# A nanobody against a Rhodobacterales aldehyde-activating protein

The binder, a nanobody, covers a surface of the Rhodobacterales aldehyde-activating protein where strands rich in aromatic side chains are bordered by loops carrying glycine, proline and acidic residues.

Target sequence: MITLTGACLCGAVTFTHAAPEKLVRCNCAACRRYGALWAHGPLDAIRIRADGPLIRYTRADLDGPEDGGLVFVSCATCGVTTHWEPATPQGDAPYMAVNGALGEPDVQAALPLRHFDGAESWTFTD

Starting nanobody: QVQLVESGGGLVQVGGSLRLSCVVSGSIGKSYGIGWYRQAPGKRREMVADINWFGEIYYAGSVKGRFTISRDNAKKTSYLQMNNVKPEDTGVYYCRLFYKGVYWGQGTQVTVSS

The predicted pose of the binder on its target:
């Protein structure tokens, strides 16, 4: 079982994903601006430690009656986006994602990379 | 426009079974998440069962082994099979779709009686 550990640039925000299966590059408006490489997983497989202030941005750029139900979280000190998590009042959605671009290079290379077309078709392209 | 219609709620005796259905109307692709959430009076809405857009299935601990979620992609329908129901399963059950955003149904009432 591979473990994905990562941190923001200054080290104040860290994560551990105990069971990553793949990395996802999404091209939607939010994901391409964050430059993220998402490793999704259940909440009980992912631990976040924050020893400093956070910037939290509730996603507001999607169509539909609720804006995706996601909060993007970044380190307020160094600006690096580390993860997204379910938004209140979206309830206790059972999953989140960490930014695998912040993981060790050999762990990143060991995970399959998938491309998701979040901008148009809402499907994997590979 | 995407809409969700729940059905199958009603009165069920303790230990009994009930099957809920959620039909998605409108155009959606094959990569979508769909799940069931419930709310009892005075409580916040909680996840019961969810299939994410990768096909991974999650259950709340309180329903594992008793409830089963499934979906029929051809019919754009999700099912929640509720077996061995308990009084604490009483509540309004909402269907939740994740496809280019989050959509909720209007809910269907499930009442477990002794």
């Amino acid at each position: 079982m591979i473990t994905l550990t990562g941190a923001c640039l200054c080290g104040a925000v860290t994560f551990t994903h105990a069971a990553p299966e793949k990395l996802v590059r999404c091209n939607c408006a939010a994901c391409r601006r964050y430059g993220a490489l998402w490793a999704h997983g259940p909440l009980d497989a992912i631990r976040i430690r924050a020893d400093g202030p956070l910037i939290r941005y509730t996603r507001a750029d999607l169509d539909g009656p609720e804006d995706g139900g996601l909060v993007f979280v970044s380190c307020a000190t160094c600006g690096v986006t580390t993860h997204w998590e379910p938004a209140t009042p979206q309830g206790d959605a059972p999953y989140m994602a960490v930014n695998g671009a912040l993981g060790e290079p050999d762990v990143q290379a060991a995970l399959p990379l998938r491309h998701f077309d979040g901008a148009e078709s809402w499907t994997f392209t590979d | 426009q995407v809409q969700l219609v729940e059905s199958g709620g009603g009165l069920v005796q303790v230990g009994g079974s009930l099957r809920l259905s959620c039909v998605v109307s409108g155009s959606i692709g094959k990569s979508y998440g769909i799940g069931w959430y419930r709310q009892a009076p005075g409580k916040r809405r909680e996840m019961v069962a969810d299939i994410n857009w990768f096909g991974e299935i999650y259950y709340a601990g309180s329903v594992k082994g008793r409830f089963t979620i499934s979906r029929d992609n051809a019919k754009k329908t999700s099912y929640l099979q509720m077996n061995n129901v308990k009084p604490e399963d009483t509540g309004v059950y909402y269907c939740r779709l994740f496809y280019k955003g989050v959509y909720w149904g209007q809910g269907t009432q499930v009442t477990v009686s002794s």

All structures and binding outcomes here are computed, with nothing measured at the bench. Numbering is sequential along each chain rather than by an antibody scheme. Replacements are always in the binder, and each variant is built from and compared with the best design so far.

## Variant 1

Tyr58 to Phe in CDR2 comes with Gly101 to Arg in CDR3. Tyr58 rests on target Pro42, Pro94 and Tyr95, while Gly101 grazes the target's acidic loop around Asp63 and Glu66. For this variant, predicted affinity declines. No reliable binding position emerges, so contacts cannot show which replacement is responsible, and the starting design stays.

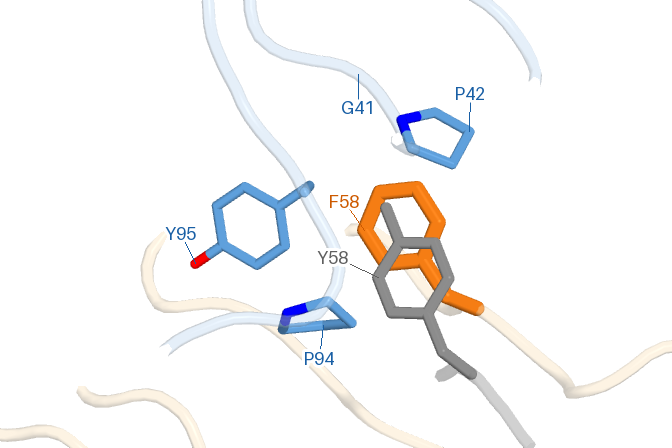
Tyr58 to Phe near target Pro42, Pro94 and Tyr95, with the old side chain gray, the new one orange and target residues blue. Dashes in these pictures mark polar contacts in a single prediction; the text counts only contacts that most of the models share.

## Variant 2

Phe54 to Tyr is paired with Lys100 to Ser. Phe54 lies against target Lys22, His40 and Phe124; Lys100 touches target Trp122 and hydrogen-bonds to the Glu120 backbone. Set against the starting design, the variant's modelled binding is far inferior. Its placement is uncertain, but crowding by the added hydroxyl or loss of lysine's reach could contribute.

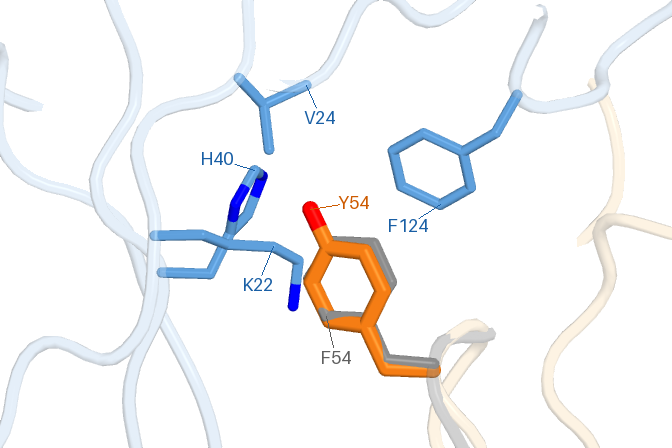
Phe54 to Tyr, laid onto the earlier pose, with target Lys22, Val24, His40 and Phe124.

## Variant 3

Asn52 to Arg and Phe54 to Leu alter, respectively, a neighbour of target Tyr95 and the ring against target Lys22, His40 and Phe124. The predicted outcome is a large loss of affinity. The complex is too uncertain to interpret, though arginine may be too long here, or leucine too small.

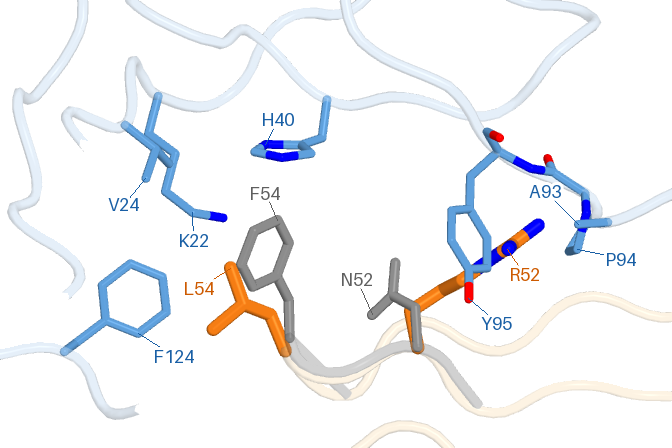
Asn52 to Arg and Phe54 to Leu, laid onto the earlier pose, with target His40, Tyr95 and Phe124.

## Variant 4

Gly33 to Ala in CDR1 accompanies Gly101 to Arg. Gly33 has no consistent target contact, and Gly101 only skims the acidic loop. Predicted affinity improves greatly, and both replacements are carried forward.

Ala33 brushes target Tyr95, and Arg101 lies against target Asp67. Binder Phe98 gains target Leu70, while binder Trp53 leaves target His40 and binder Tyr103 leaves target Gly64 and Pro65. A positive charge plausibly suits the acidic loop, and replacing glycines may stiffen the binder. Neither replacement earns sole credit, and Arg101 also appears in the weaker-ranked variant 1.

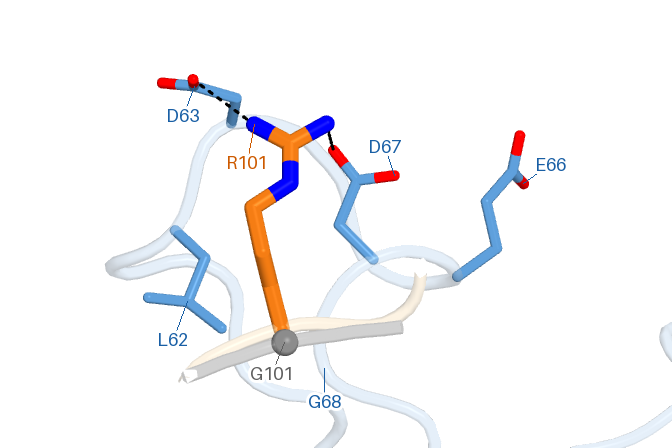
Gly101 to Arg beside target Asp63, Glu66 and Asp67.

## Variant 5

Ser31 to Gly is combined with Asp50 to Tyr. Ser31 touches target Phe116 and makes a backbone hydrogen bond to Trp122; Asp50 meets target Pro94 and Tyr95, hydrogen-bonding to the latter. Against the best design so far, computed binding is far inferior. No dependable pose results, leaving a looser CDR1 or crowding at position 50 as conjectures.

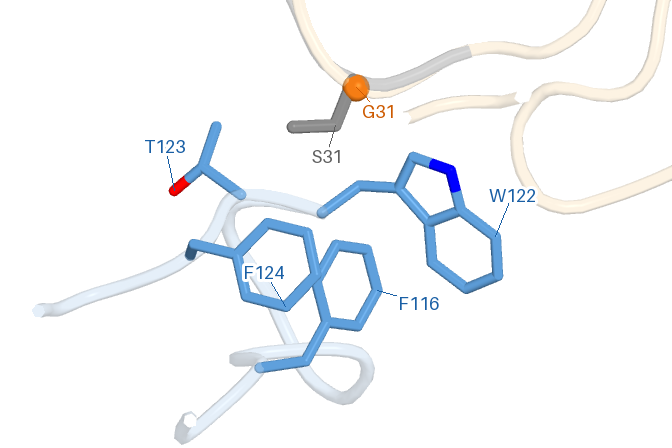
Ser31 to Gly, laid onto the earlier pose, with target Phe116 and Trp122.

## Variant 6

Asn52 to Asp puts a negative charge on a side chain touching target Tyr95. The predicted outcome is a gain of affinity, and Asp52 is kept.

Asp52 still touches target Tyr95, which now hydrogen-bonds to binder Arg96 and loses its contacts with binder Asp50. Since aspartate has nearly the shape of asparagine, its charge probably drives the rearrangement, perhaps by positioning Arg96.

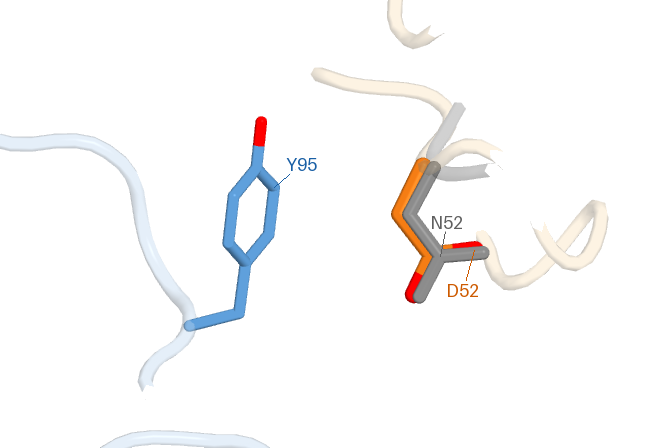
Asn52 to Asp next to target Tyr95.

## Variant 7

Ser31 to Tyr enlarges a residue that touches target Phe116 and Trp122. For this variant, predicted affinity holds steady, so serine stays. Tyrosine keeps Phe116 and the backbone hydrogen bond to Trp122, trading its packing against Trp122 for target Thr123 and Phe124. The new contacts may only offset the cost of accommodating a large ring.

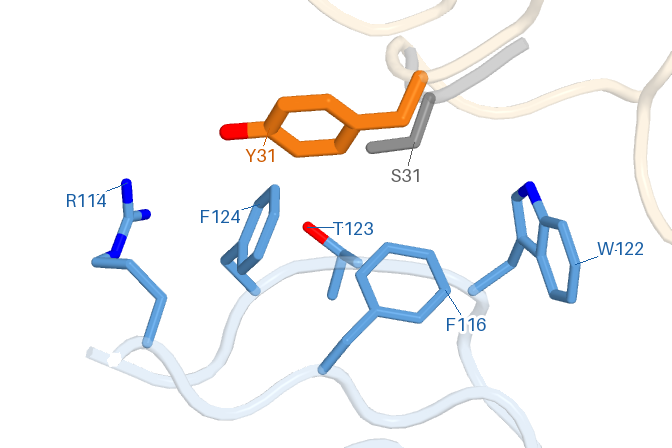
Ser31 to Tyr with target Phe116, Trp122, Thr123 and Phe124.

## Variant 8

Arg96 to Tyr and Tyr99 to Ile both fall in CDR3, where Arg96 hydrogen-bonds to target Tyr95 and Tyr99 leans on target Trp122. Compared with the best design so far, modelled binding is much poorer. The binder cannot be placed reliably; losing arginine's charge, the ring at position 99, or both could explain it.

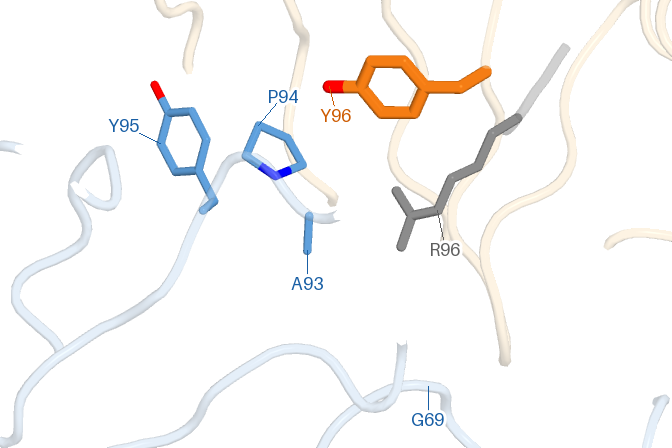
Arg96 to Tyr near target Gly69, Pro94 and Tyr95.

## Variant 9

Lys30 to Ser and Ser31 to Thr change adjacent CDR1 residues. Lys30 has no lasting target contact, while Ser31 meets target Phe116 and Trp122. The prediction is a gain of affinity, and both replacements go forward.

Ser30 likewise makes no steady contact. Thr31 sits against target Phe116 and Phe124, without serine's Trp122 contacts. Its extra methyl group may suit these rings, although this pair alone cannot establish that.

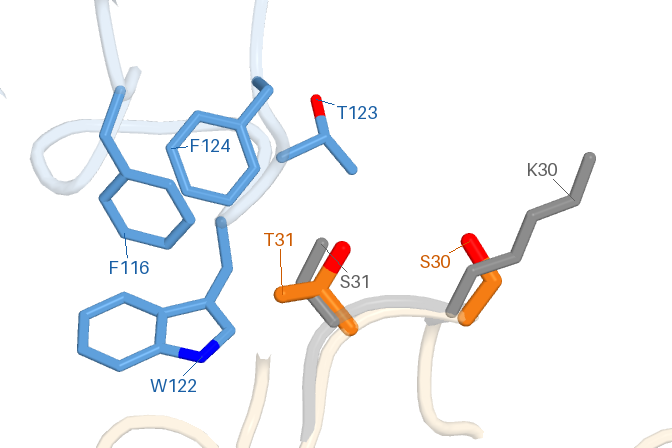
Lys30 to Ser and Ser31 to Thr with target Phe116, Trp122 and Phe124.

## Variant 10

Tyr99 to Met and Lys100 to Leu replace two residues that lie against target Trp122. Predicted affinity declines sharply. There is no trustworthy pose to inspect, but hydrophobic character alone appears insufficient beside this tryptophan.

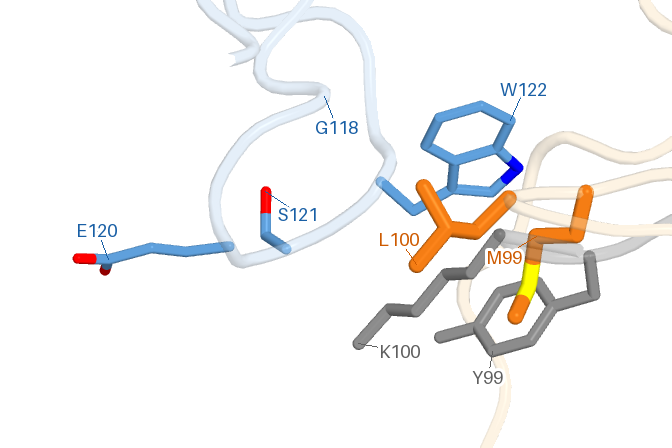
Tyr99 to Met and Lys100 to Leu near target Glu120 and Trp122.

## Variant 11

Thr31 to Ser removes a methyl group from the residue touching target Phe116 and Phe124, leaving binder Ser30 in place. Against the best design so far, computed binding is inferior. Serine retains only Phe116, supporting a role for threonine in variant 9. Since tyrosine also reaches Phe124 without benefit, threonine's compact, branched shape probably matters.

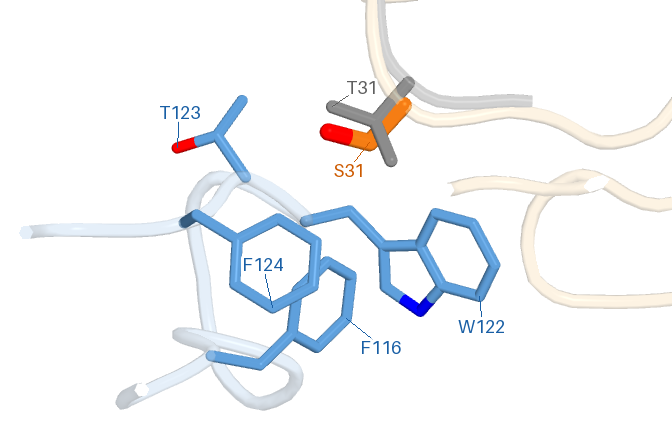
Thr31 to Ser beside target Phe116 and Phe124.

## Variant 12

Tyr99 to Phe takes the hydroxyl off a ring resting on target Trp122. The predicted outcome is essentially no change in affinity, and tyrosine stays. Phenylalanine makes the same contact, suggesting that the hydroxyl is dispensable.

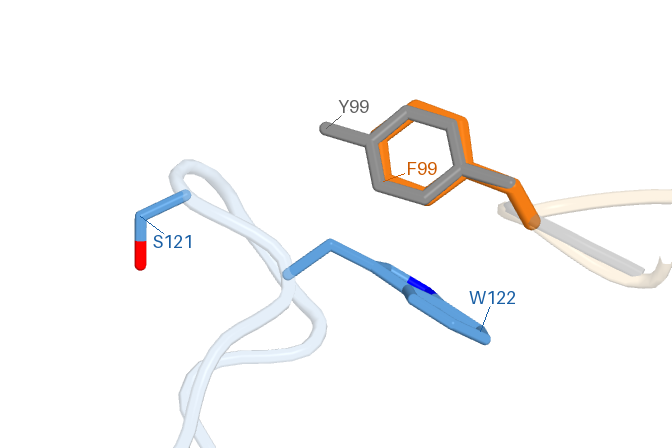
Tyr99 to Phe with target Ser121 and Trp122.

## Variant 13

Tyr58 to His comes with Tyr99 to Trp. The first tyrosine covers target Pro42, Pro94 and Tyr95, and the second meets target Trp122. Predicted affinity falls steeply, with no convincing placement of the binder. Histidine may be too polar for the prolines, or tryptophan too bulky at position 99.

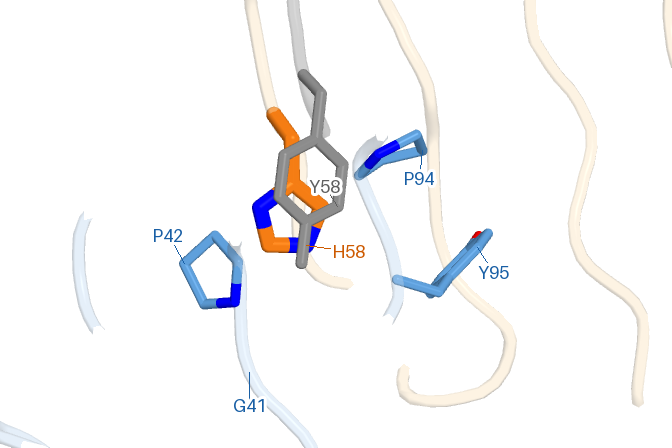
Tyr58 to His near target Pro42, Pro94 and Tyr95.

## Variant 14

Arg101 to Lys changes a residue that now forms a salt bridge with target Asp67. Modelled binding is about the same as for the best design so far, so arginine stays. Lysine touches Asp67 without a defined salt bridge, which suggests that a long, positive side chain nearby is enough.

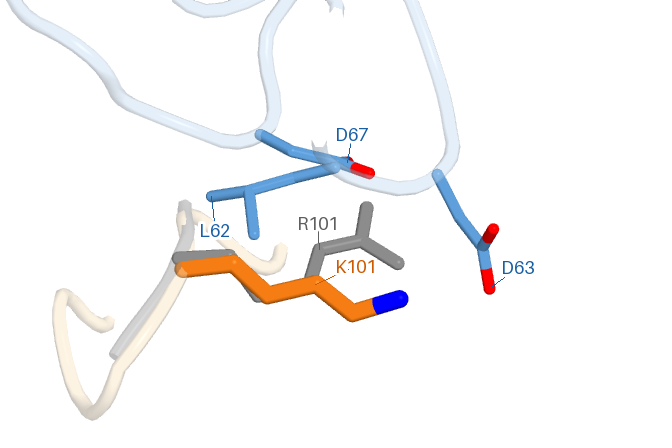
Arg101 to Lys with target Leu62, Asp63 and Asp67.

## Variant 15

Tyr58 to Leu and Arg101 to Asn replace the ring on target Pro42, Pro94 and Tyr95 and the salt-bridge partner of target Asp67. The prediction is a large loss of affinity.

Leu58 keeps the prolines but loses Tyr95, while Asn101 exchanges the salt bridge for a hydrogen bond to the target's Asp63 backbone. Either loss could matter. New contacts elsewhere, with target Gln90, Asp92 and Phe124, apparently do not compensate.

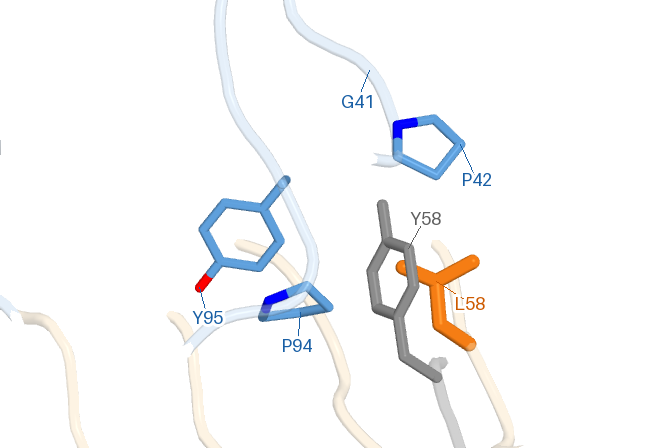
Tyr58 to Leu beside target Pro42, Pro94 and Tyr95.

## Variant 16

Phe54 to Leu is paired with Lys100 to Arg. Phe54 nestles among target Lys22, Val24, His40 and Phe124, and Lys100 touches target Trp122. Predicted affinity declines greatly.

Leu54 retains only Phe124. Arg100 keeps Trp122 and hydrogen-bonds to the target's Glu120 backbone, while binder Trp53 picks up target His40 and Phe124. An underfilled pocket at position 54 is a plausible cause, though no variant isolates it.

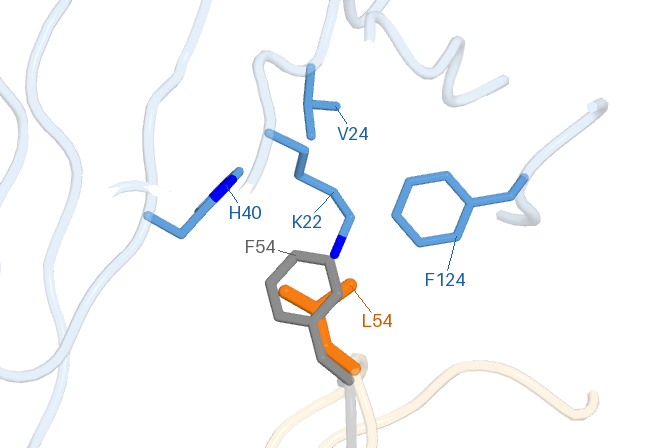
Phe54 to Leu with target Lys22, Val24, His40 and Phe124.

## Variant 17

Trp53 to Leu accompanies Lys100 to Met. Trp53 presses against target Trp84 and Tyr95, and Lys100 against target Trp122. Set against the best design so far, computed binding is inferior.

Leu53 merely grazes target Trp122 and Phe124, while Met100 preserves the Trp122 contact. Binder Thr31 and Asp50 gain hydrogen bonds to target Thr123 and Tyr95, respectively. Lost aromatic packing may outweigh these, though the missing lysine charge could also contribute.

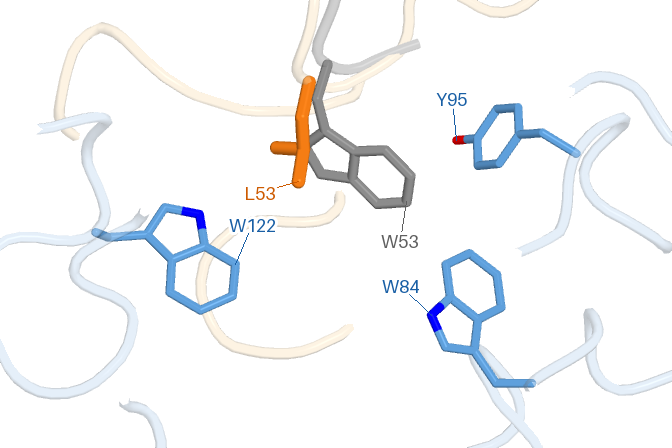
Trp53 to Leu near target Trp84, Tyr95 and Trp122.

## The final design

The overall best is variant 9, carrying Lys30 to Ser, Ser31 to Thr, Gly33 to Ala, Asn52 to Asp and Gly101 to Arg. It is predicted to bind far better than the starting design, with a confidently modelled interface.

Final sequence: QVQLVESGGGLVQVGGSLRLSCVVSGSIGSTYAIGWYRQAPGKRREMVADIDWFGEIYYAGSVKGRFTISRDNAKKTSYLQMNNVKPEDTGVYYCRLFYKRVYWGQGTQVTVSS

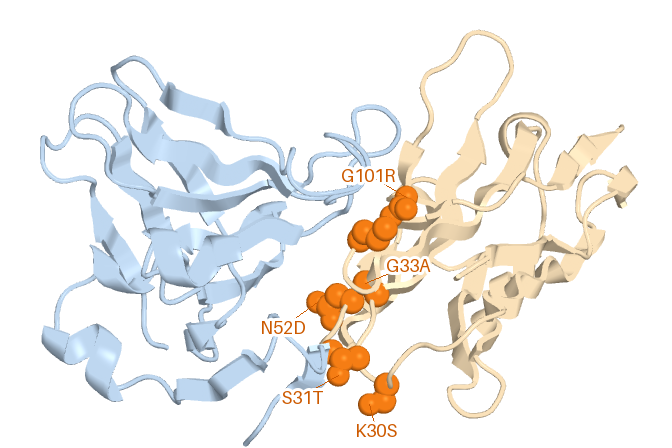
The final complex, with the target pale blue, the binder pale orange and side chains that differ from the start as orange spheres.

## What this target wants from a binder

The predictions favor aromatic side chains on the target's rings and prolines: binder Trp53 on target Trp84 and Tyr95, Phe54 in the pocket by target His40 and Phe124, Tyr58 across target Pro42, Pro94 and Tyr95, and Tyr or Phe at 99 on target Trp122, alongside binder Lys100.

Around that core, they favor compact Thr31 against target Phe116 and Phe124, binder Asp52 and Arg96 beside target Tyr95, and Arg or Lys at 101 facing target Asp67. The benefit of Arg101 is seen only together with Ala33.

They disfavor variants that trade the core rings for aliphatic side chains or put bulky residues at binder positions 50 or 52. Even ring-for-ring replacements at 54 and 58, and Trp at 99, appear only in variants predicted to bind worse. All these warnings come from paired replacements, so each position's share remains uncertain.